User: The target is streptogramin A acetyltransferase from Bacillaceae.

Target sequence: MLFLKDHPSLQGFEIGAFSYGSTLDILHLVPDVTLKIGNYCSFAAGVRILLGADHQVDWITTYPFNVFYPTISTTTEHPTSKGDIVVGNDVWVASGAVLLSGITIGDGAIIAANAVVSKDVPPYCIVGGNPAKPIKYRFTEEQRDQLLQIKWWNWPEDEVIQLSPVLQSGDIDQLVTYAKKRST

Starting minibinder: SLEENREFGADQDVTLDPETGIVSVRHRKYPGIRIRFASREAYAIFLLRNFFGGENPEDVEELVRELLAR

Modelled complex:
């Protein structure tokens, strides 16, 4: 399995460590936008990332005359984008999900299968549907605040791997205790 | 497998849609990821930005223009 950071075709994007996905379809038709992916993200099969291919909804037509008739229609304002797509850390993007331009997906968020994400997703929020809407938060507000302060995904790789039995549990208090010792 | 291939896109499967100019890129060893760019020039700029680590975009675009003018 090849991590996304090491994928030869993705080197133009800022991608963190250990993030993986074997099937991504990235539409990058607007030059001034990018994709950023944090650490420890999981991308399931069939995920589509639409960095830009928008039509101007406020023009008389959405038809791309400049693409088919470039000698007559010379505009450079089609296609367009709502901006960068930023995926945080420890995010799970489930099978068939679609990420639209100009969104930030917060650390620890979950994008449900076949969701179409058109708005920012708060940290540790589960979203689903088309358009994607909040389903629930994974943890209490206090627990989310603790995890966001700890930011375990930024710790050295071998430390995270050794801590994985705790990270793969529901025991946030054990992680908090470990993090307190770490900082003394 | 490639030994000392210095050709642009040697390990990349690059296809061009002649009607739109859109360039589709897949790595031959890892073909599950596809990226589509607006043109060959856009793809070349994307590659050069990676090489220069986010240097001045105008300098990179000029270099790409010179490289592709041949």
């Amino acid at each position: 399995m090849l991590f996304l950071k090491d994928h030869p075709s993705l080197q133009g994007f800022e991608i963190g460590a250990f993030s993986y996905g074997s099937t991504l379809d990235i539409l990058h038709l607007v030059p001034d936008v990018t994709l950023k992916i944090g650490n420890y993200c999981s991308f399931a099969a069939g995920v589509r990332i639409l960095l830009g291919a928008d039509h101007q909804v406020d023009w008389i037509t959405t038809y791309p005359f400049n693409v088919f008739y470039p000698t007559i229609s010379t505009t450079t304002e089609h296609p367009t984008s709502k901006g960068d797509i930023v995926v945080g850390n420890d995010v799970w993007v489930a099978s068939g999900a679609v990420l639209l331009s100009g969104i930030t997906i917060g650390d620890g968020a979950i994008i449900a299968a076949n969701a179409v994400v058109s708005k920012d997703v708060p940290p540790y929020c589960i979203v689903g549907g088309n358009p994607a809407k909040p389903i629930k938060y994974r943890f209490t507000e206090e627990q989310r605040d603790q995890l966001l302060q700890i930011k375990w995904w930024n710790w050295p790789e071998d430390e995270v791997i050794q801590l994985s039995p705790v990270l793969q549990s529901g025991d946030i208090d054990q992680l908090v205790t470990y993090a307190k010792k770490r900082s003394t | 497998s490639l030994e000392e291939n210095r050709e642009f896109g040697a390990d990349q499967d690059v296809t061009l849609d002649p009607e739109t100019g859109i360039v589709s890129v897949r790595h031959r060893k890892y073909p599950g990821i596809r990226i589509r760019f607006a043109s060959r020039e856009a793809y070349a700029i994307f590659l050069l930005r990676n090489f220069f680590g986010g240097e001045n975009p105008e300098d990179v675009e000029e270099l790409v223009r010179e490289l592709l003018a041949r």

Reply: Every structure and every effect on binding here is computed, not measured, and reflects how a structure prediction judges the interface.

User: What does I35V do to the binder?

Reply: It is predicted to be harmless. In the binder's third strand, Ile35 rests against target Ser9, Leu10 and Ile26. The smaller valine keeps Ile26 and meets target Phe13 in place of the others, apparently an even trade. The parent sequence stays as it is.

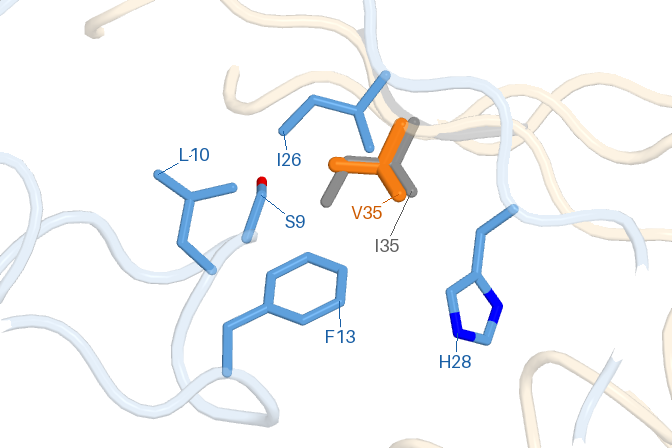
I35V, with the old side chain in gray, the new one in orange, and target Ser9, Leu10, Phe13, Ile26 and His28 in blue. In every panel, a dashed line is a polar contact in that particular model; some don't hold up in repeat predictions, and the text doesn't count them.

User: What about I45A?

Reply: Predicted affinity is essentially unchanged. Neither isoleucine nor alanine at this second-helix position makes lasting contact with the target. Elsewhere, binder Arg36 and Ala38 gain backbone hydrogen bonds to target Leu29, while binder Gln12 loses its bond to target Ser9. The mutation is not kept.

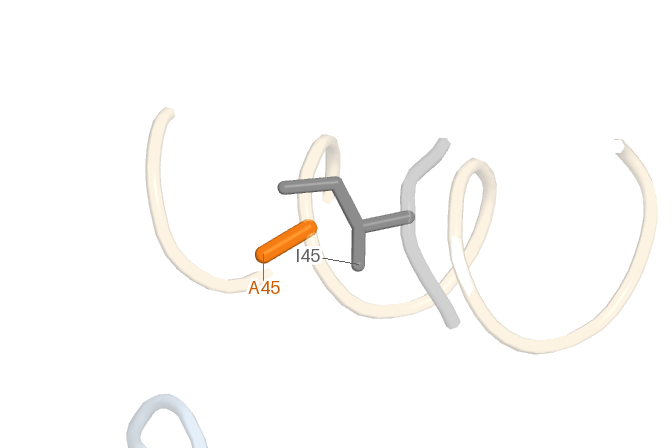
I45A, with no target residue near enough to draw.

User: And I33F/F37Y?

Reply: This pair is expected to hurt, so it is dropped. In the third strand, Ile33 touches target His7, Leu10 and Leu24, and phenylalanine adds Leu4, Ser22 and Thr23. However, Tyr37 only grazes target His28, where Phe37 sits snugly. Either mutation could be responsible.

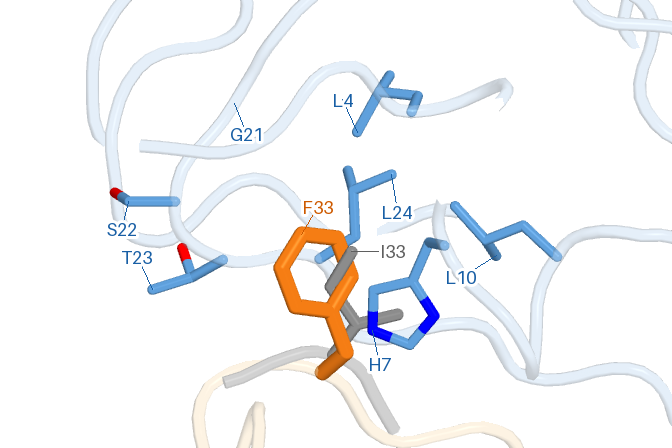
I33F among target Leu4, His7, Leu10, Ser22, Thr23 and Leu24.

User: How does Q12F/R36S fare?

Reply: Predicted affinity rises, and this design becomes the parent sequence. In the first strand, Gln12's hydrogen bond to target Ser9 gives way to Phe12 lying against target Pro8, and aromatic rings often pair well with proline. In the third strand, Ser36 gives up arginine's salt bridge to target Asp25 and its contact with Leu27, but keeps the backbone bonds to Ile26 and His28. The gain cannot be assigned to either mutation alone.

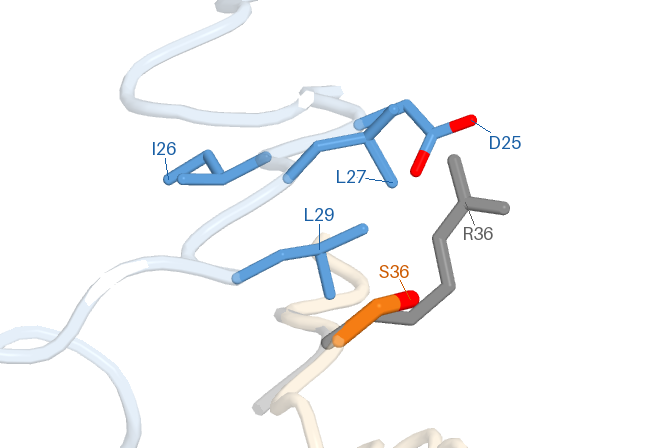
R36S beside target Asp25, Ile26, Leu27 and Leu29.

User: What happens with E19F/R34I?

Reply: The pair is predicted to be harmless, and the parent sequence stands. Phe19 settles against target Phe68, which the loop's glutamate hardly reaches. Ile34 loses arginine's salt bridge to target Asp25 but preserves the strand's backbone bonds to Leu24 and Ile26. The effects may both be small, or they may cancel.

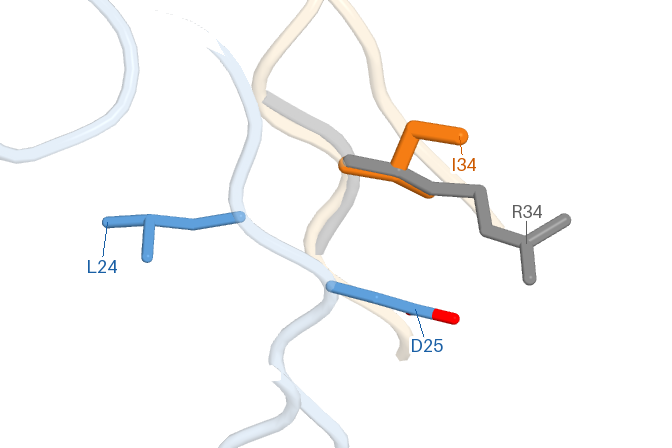
R34I next to target Leu24 and Asp25.

User: What does I45A do in the current parent sequence?

Reply: Here it is expected to enhance affinity, and it is carried forward. Ala45 rests on target Pro31, whereas isoleucine has no stable contact, so the smaller side chain may let the helix sit closer. Binder Phe8 and Phe12 also pick up target Pro8 and Ser9, respectively, though some contacts elsewhere disappear. The same mutation is neutral before Q12F/R36S, so its value depends on the surrounding sequence.

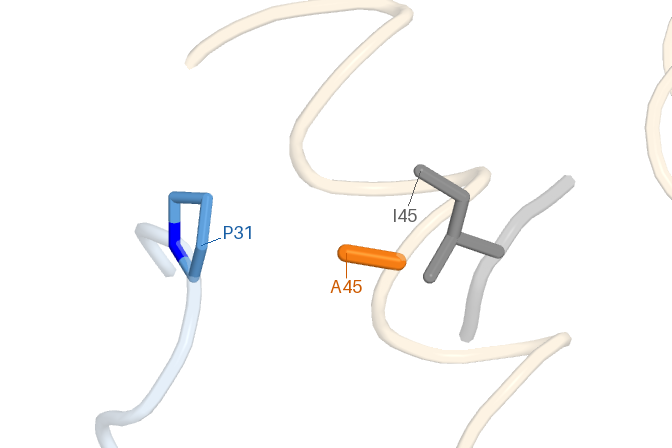
I45A with target Pro31.

User: How about E19P/N50Q?

Reply: Predicted affinity falls, and the pair is discarded. Loop position 19 still only brushes target Phe68, and second-helix position 50 still meets target Gly12, so the local contacts do not explain it. Binder Ser36 loses hydrogen bonds to the backbone of target His28 and Leu29, perhaps reflecting a shifted strand.

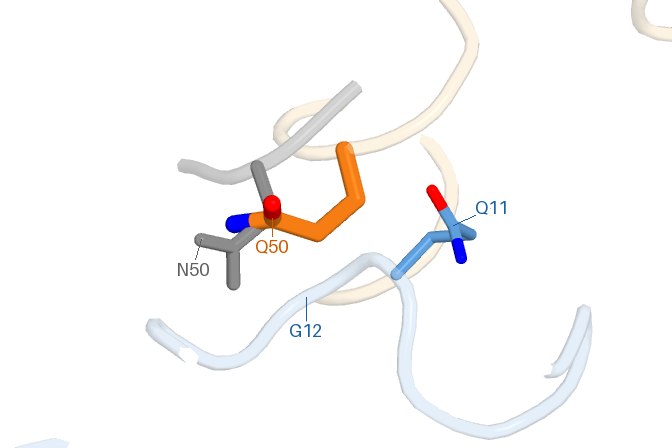
N50Q near target Gln11 and Gly12.

User: What is the effect of G32Q?

Reply: It is expected neither to help nor to hurt, and is not adopted. Glutamine retains the loop glycine's backbone bond to target Leu24 and adds contact with Ser22 and Thr23. There seems to be room for a side chain here, but little reward.

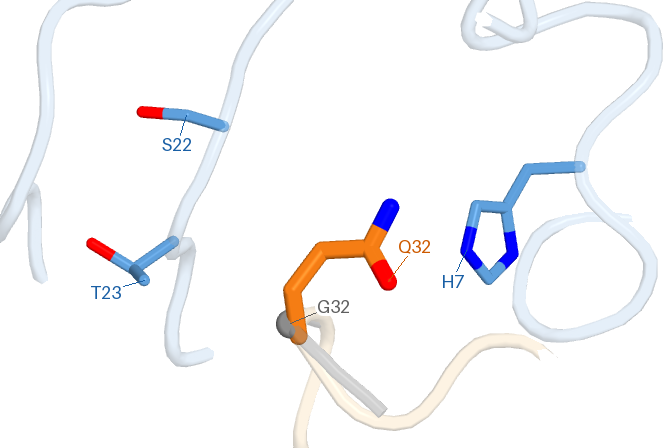
G32Q alongside target His7, Ser22 and Thr23.

User: And I35H?

Reply: It is predicted to be very harmful, so Ile35 stays. In the parent sequence, that residue nestles against target Ser9, Phe13 and Ile26. The histidine design cannot be placed reliably, leaving its contacts unknown. Since valine is tolerated, a polar ring probably suits this largely hydrophobic patch poorly.

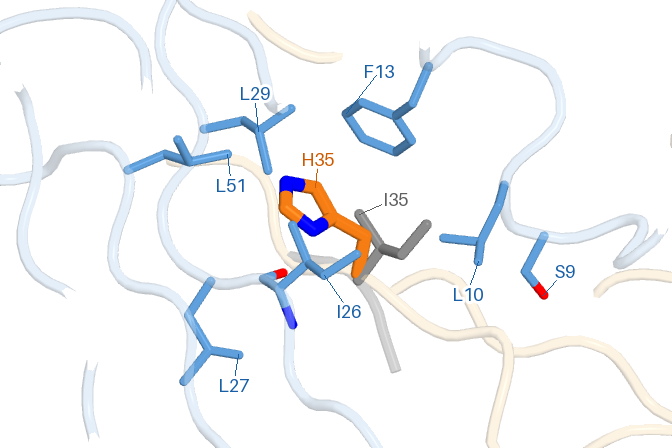
I35H laid onto the parent sequence's pose, with target residues including Ser9, Leu10, Phe13 and Ile26.

User: What comes of F8Y/A42H?

Reply: This design is expected to reduce affinity and is set aside. In the first helix, Tyr8 keeps phenylalanine's contact with target Pro8 and adds hydrogen bonds to Gln11 and the Pro8 backbone. In the second, His42 keeps alanine's contacts with target Val30 and Pro31 and reaches Pro79. These added contacts do not explain the decline, although taking polar groups out of water may carry a cost.

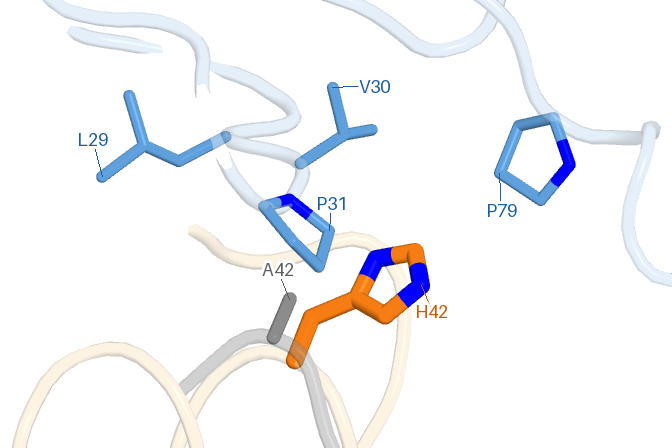
A42H with target Leu29, Val30, Pro31 and Pro79.

User: What does F37L do?

Reply: Predicted affinity falls sharply, so the parent sequence is retained. Phe37 presses against target Leu29, while leucine only skims His28 and Leu29. Neighboring binder Ser36 also loses hydrogen bonds to the backbone of those residues. The aromatic ring may hold this end of the strand in position.

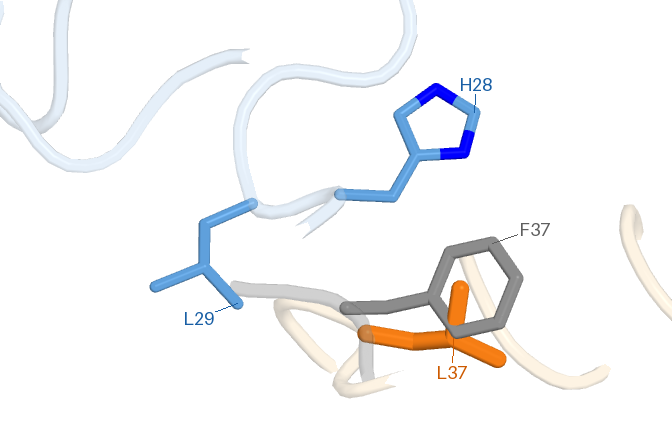
F37L beside target His28 and Leu29.

User: And Y30L/F37M?

Reply: Together they are predicted to be harmful, and neither is kept. In the loop, Leu30 preserves tyrosine's contacts with target Leu2, His7 and Pro8, and its backbone bonds to His7. Met37 scarcely reaches target Leu29, phenylalanine's partner. That resembles F37L, though position 30 may also contribute.

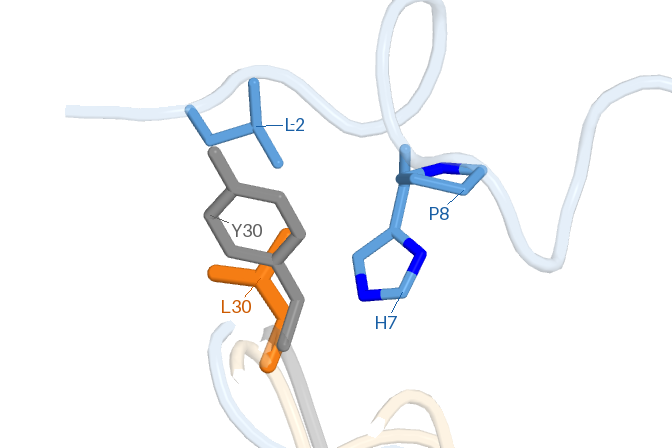
Y30L against target Leu2, His7 and Pro8.

User: How does F12Y turn out?

Reply: It is expected to hurt, so Phe12 remains. Phenylalanine lies against target Pro8 and Ser9, but tyrosine makes only glancing contact, and binder Phe8 loses Pro8 too. The added hydroxyl may keep the ring from seating properly.

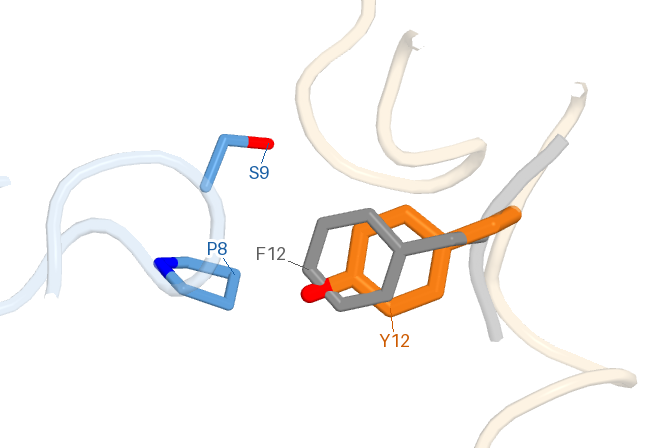
F12Y near target Pro8 and Ser9.

User: What about R34Q/F51E?

Reply: The pair is expected to reduce affinity greatly and is dropped. In the parent sequence, Arg34 forms a salt bridge with target Asp25, and Phe51 in the second helix leans on target Gln11. No dependable arrangement emerges for the new design. Losing Arg34 is tolerated in E19F/R34I, which casts suspicion on the charge at position 51, but neither mutation is isolated.

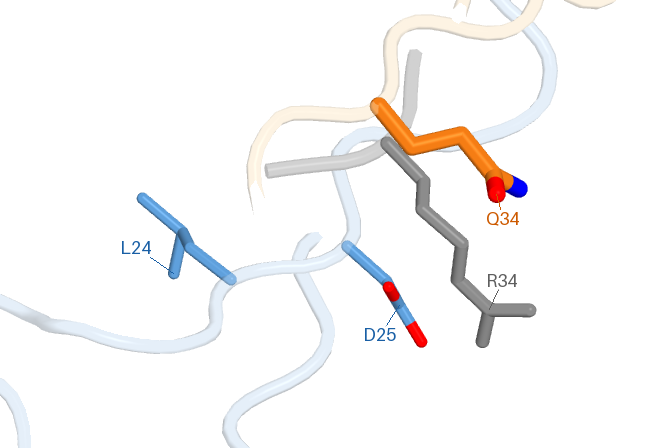
R34Q laid onto the parent sequence's pose, beside target Leu24 and Asp25.

User: What happens with Y30S/G32T?

Reply: Predicted affinity falls, leaving the parent sequence in place. Ser30 touches and hydrogen-bonds to target His7 but lacks tyrosine's reach to Leu2 and Pro8. Thr32 keeps glycine's backbone bond to target Leu24, bonds to the Ser22 backbone and touches Thr23. The new polar contacts may not repay the lost nonpolar ones, or the branched threonine may strain the loop.

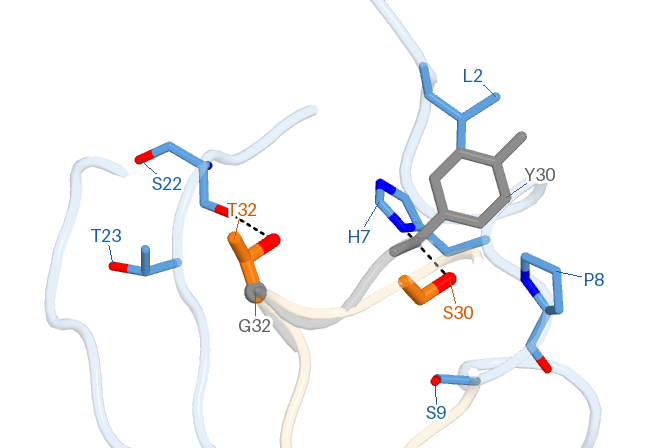
Y30S/G32T with target Leu2, His7, Pro8, Ser9, Ser22 and Thr23.

User: And G32P/F51L?

Reply: This design is predicted to be very harmful and is not taken up. Pro32 retains the backbone bond to target Leu24 and adds Thr23, while Leu51 meets target Gln11 as phenylalanine does, so these contacts offer no explanation. Proline's rigidity could distort the approach to the third strand, where binder Ser36 loses a bond to target His28, but the smaller Leu51 could also matter.

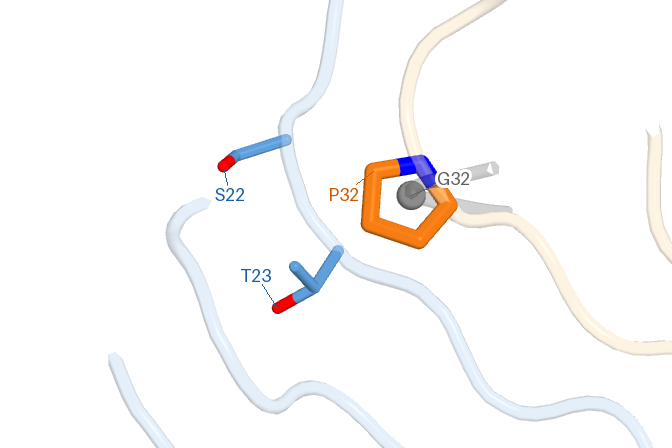
G32P next to target Ser22 and Thr23.

User: How does I35L/A38M fare?

Reply: It is predicted to be helpful and becomes the parent sequence. In the loop after the third strand, Met38 keeps alanine's backbone bond to target Leu29 and extends to His28, Val30, Ala53 and Pro79. Leu35 holds on to target Phe13 but loses isoleucine's contacts with Ser9 and Ile26. A flexible methionine filling a mostly nonpolar patch is a plausible cause, though neither mutation appears alone.

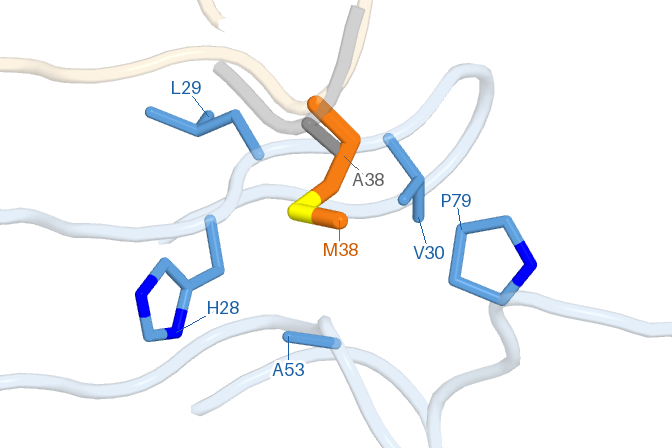
A38M among target His28, Leu29, Val30, Ala53 and Pro79.

User: Which design is best overall?

Reply: The one carrying Q12F/I35L/R36S/A38M/I45A. Its predicted affinity is far above that of the starting design, and its interface is modeled with confidence.

Its sequence: SLEENREFGADFDVTLDPETGIVSVRHRKYPGIRLSFMSREAYAAFLLRNFFGGENPEDVEELVRELLAR

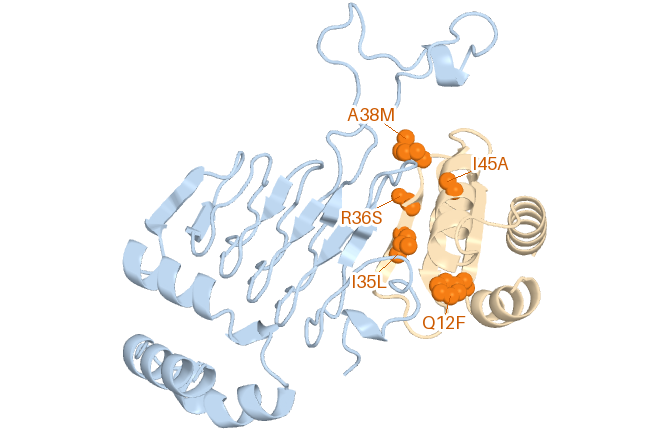
The whole final complex, with the target in pale blue, the binder in pale orange, and side chains that differ from the start as orange spheres.

User: What does this target want from a binder?

Reply: The predictions favor a strand and flanking loops, binder positions 32 to 38, that pair backbone to backbone with target Leu24, Ile26, His28 and Leu29. Along this stretch, they favor an aliphatic residue at 35 facing target Phe13, and phenylalanine at 37 against Leu29. Serine at 36 and a long, nonpolar methionine at 38 also fit, though each is supported only as part of a pair. Binder Ile33 covers target His7, Ser9 and Leu10, and Arg34 bridges to target Asp25, an interaction that may be replaceable.

Around target Pro8, the best design gathers the rings of binder Phe8, Phe12, His27 and Tyr30. Its second helix places small alanines at 42 and 45 against target Pro31, Phe46 and Phe51 along target Gln11 to Phe13, and Arg49 in a salt bridge with target Asp32.

The predictions argue most directly against histidine at binder position 35, leucine at 37 and tyrosine at 12. Proline at 32, serine at 30 and glutamate at 51 are also suspect, but only from paired mutations. Extra contacts alone do not ensure higher predicted affinity, and well-fitted nonpolar side chains that leave the backbone pairing intact appear to matter more.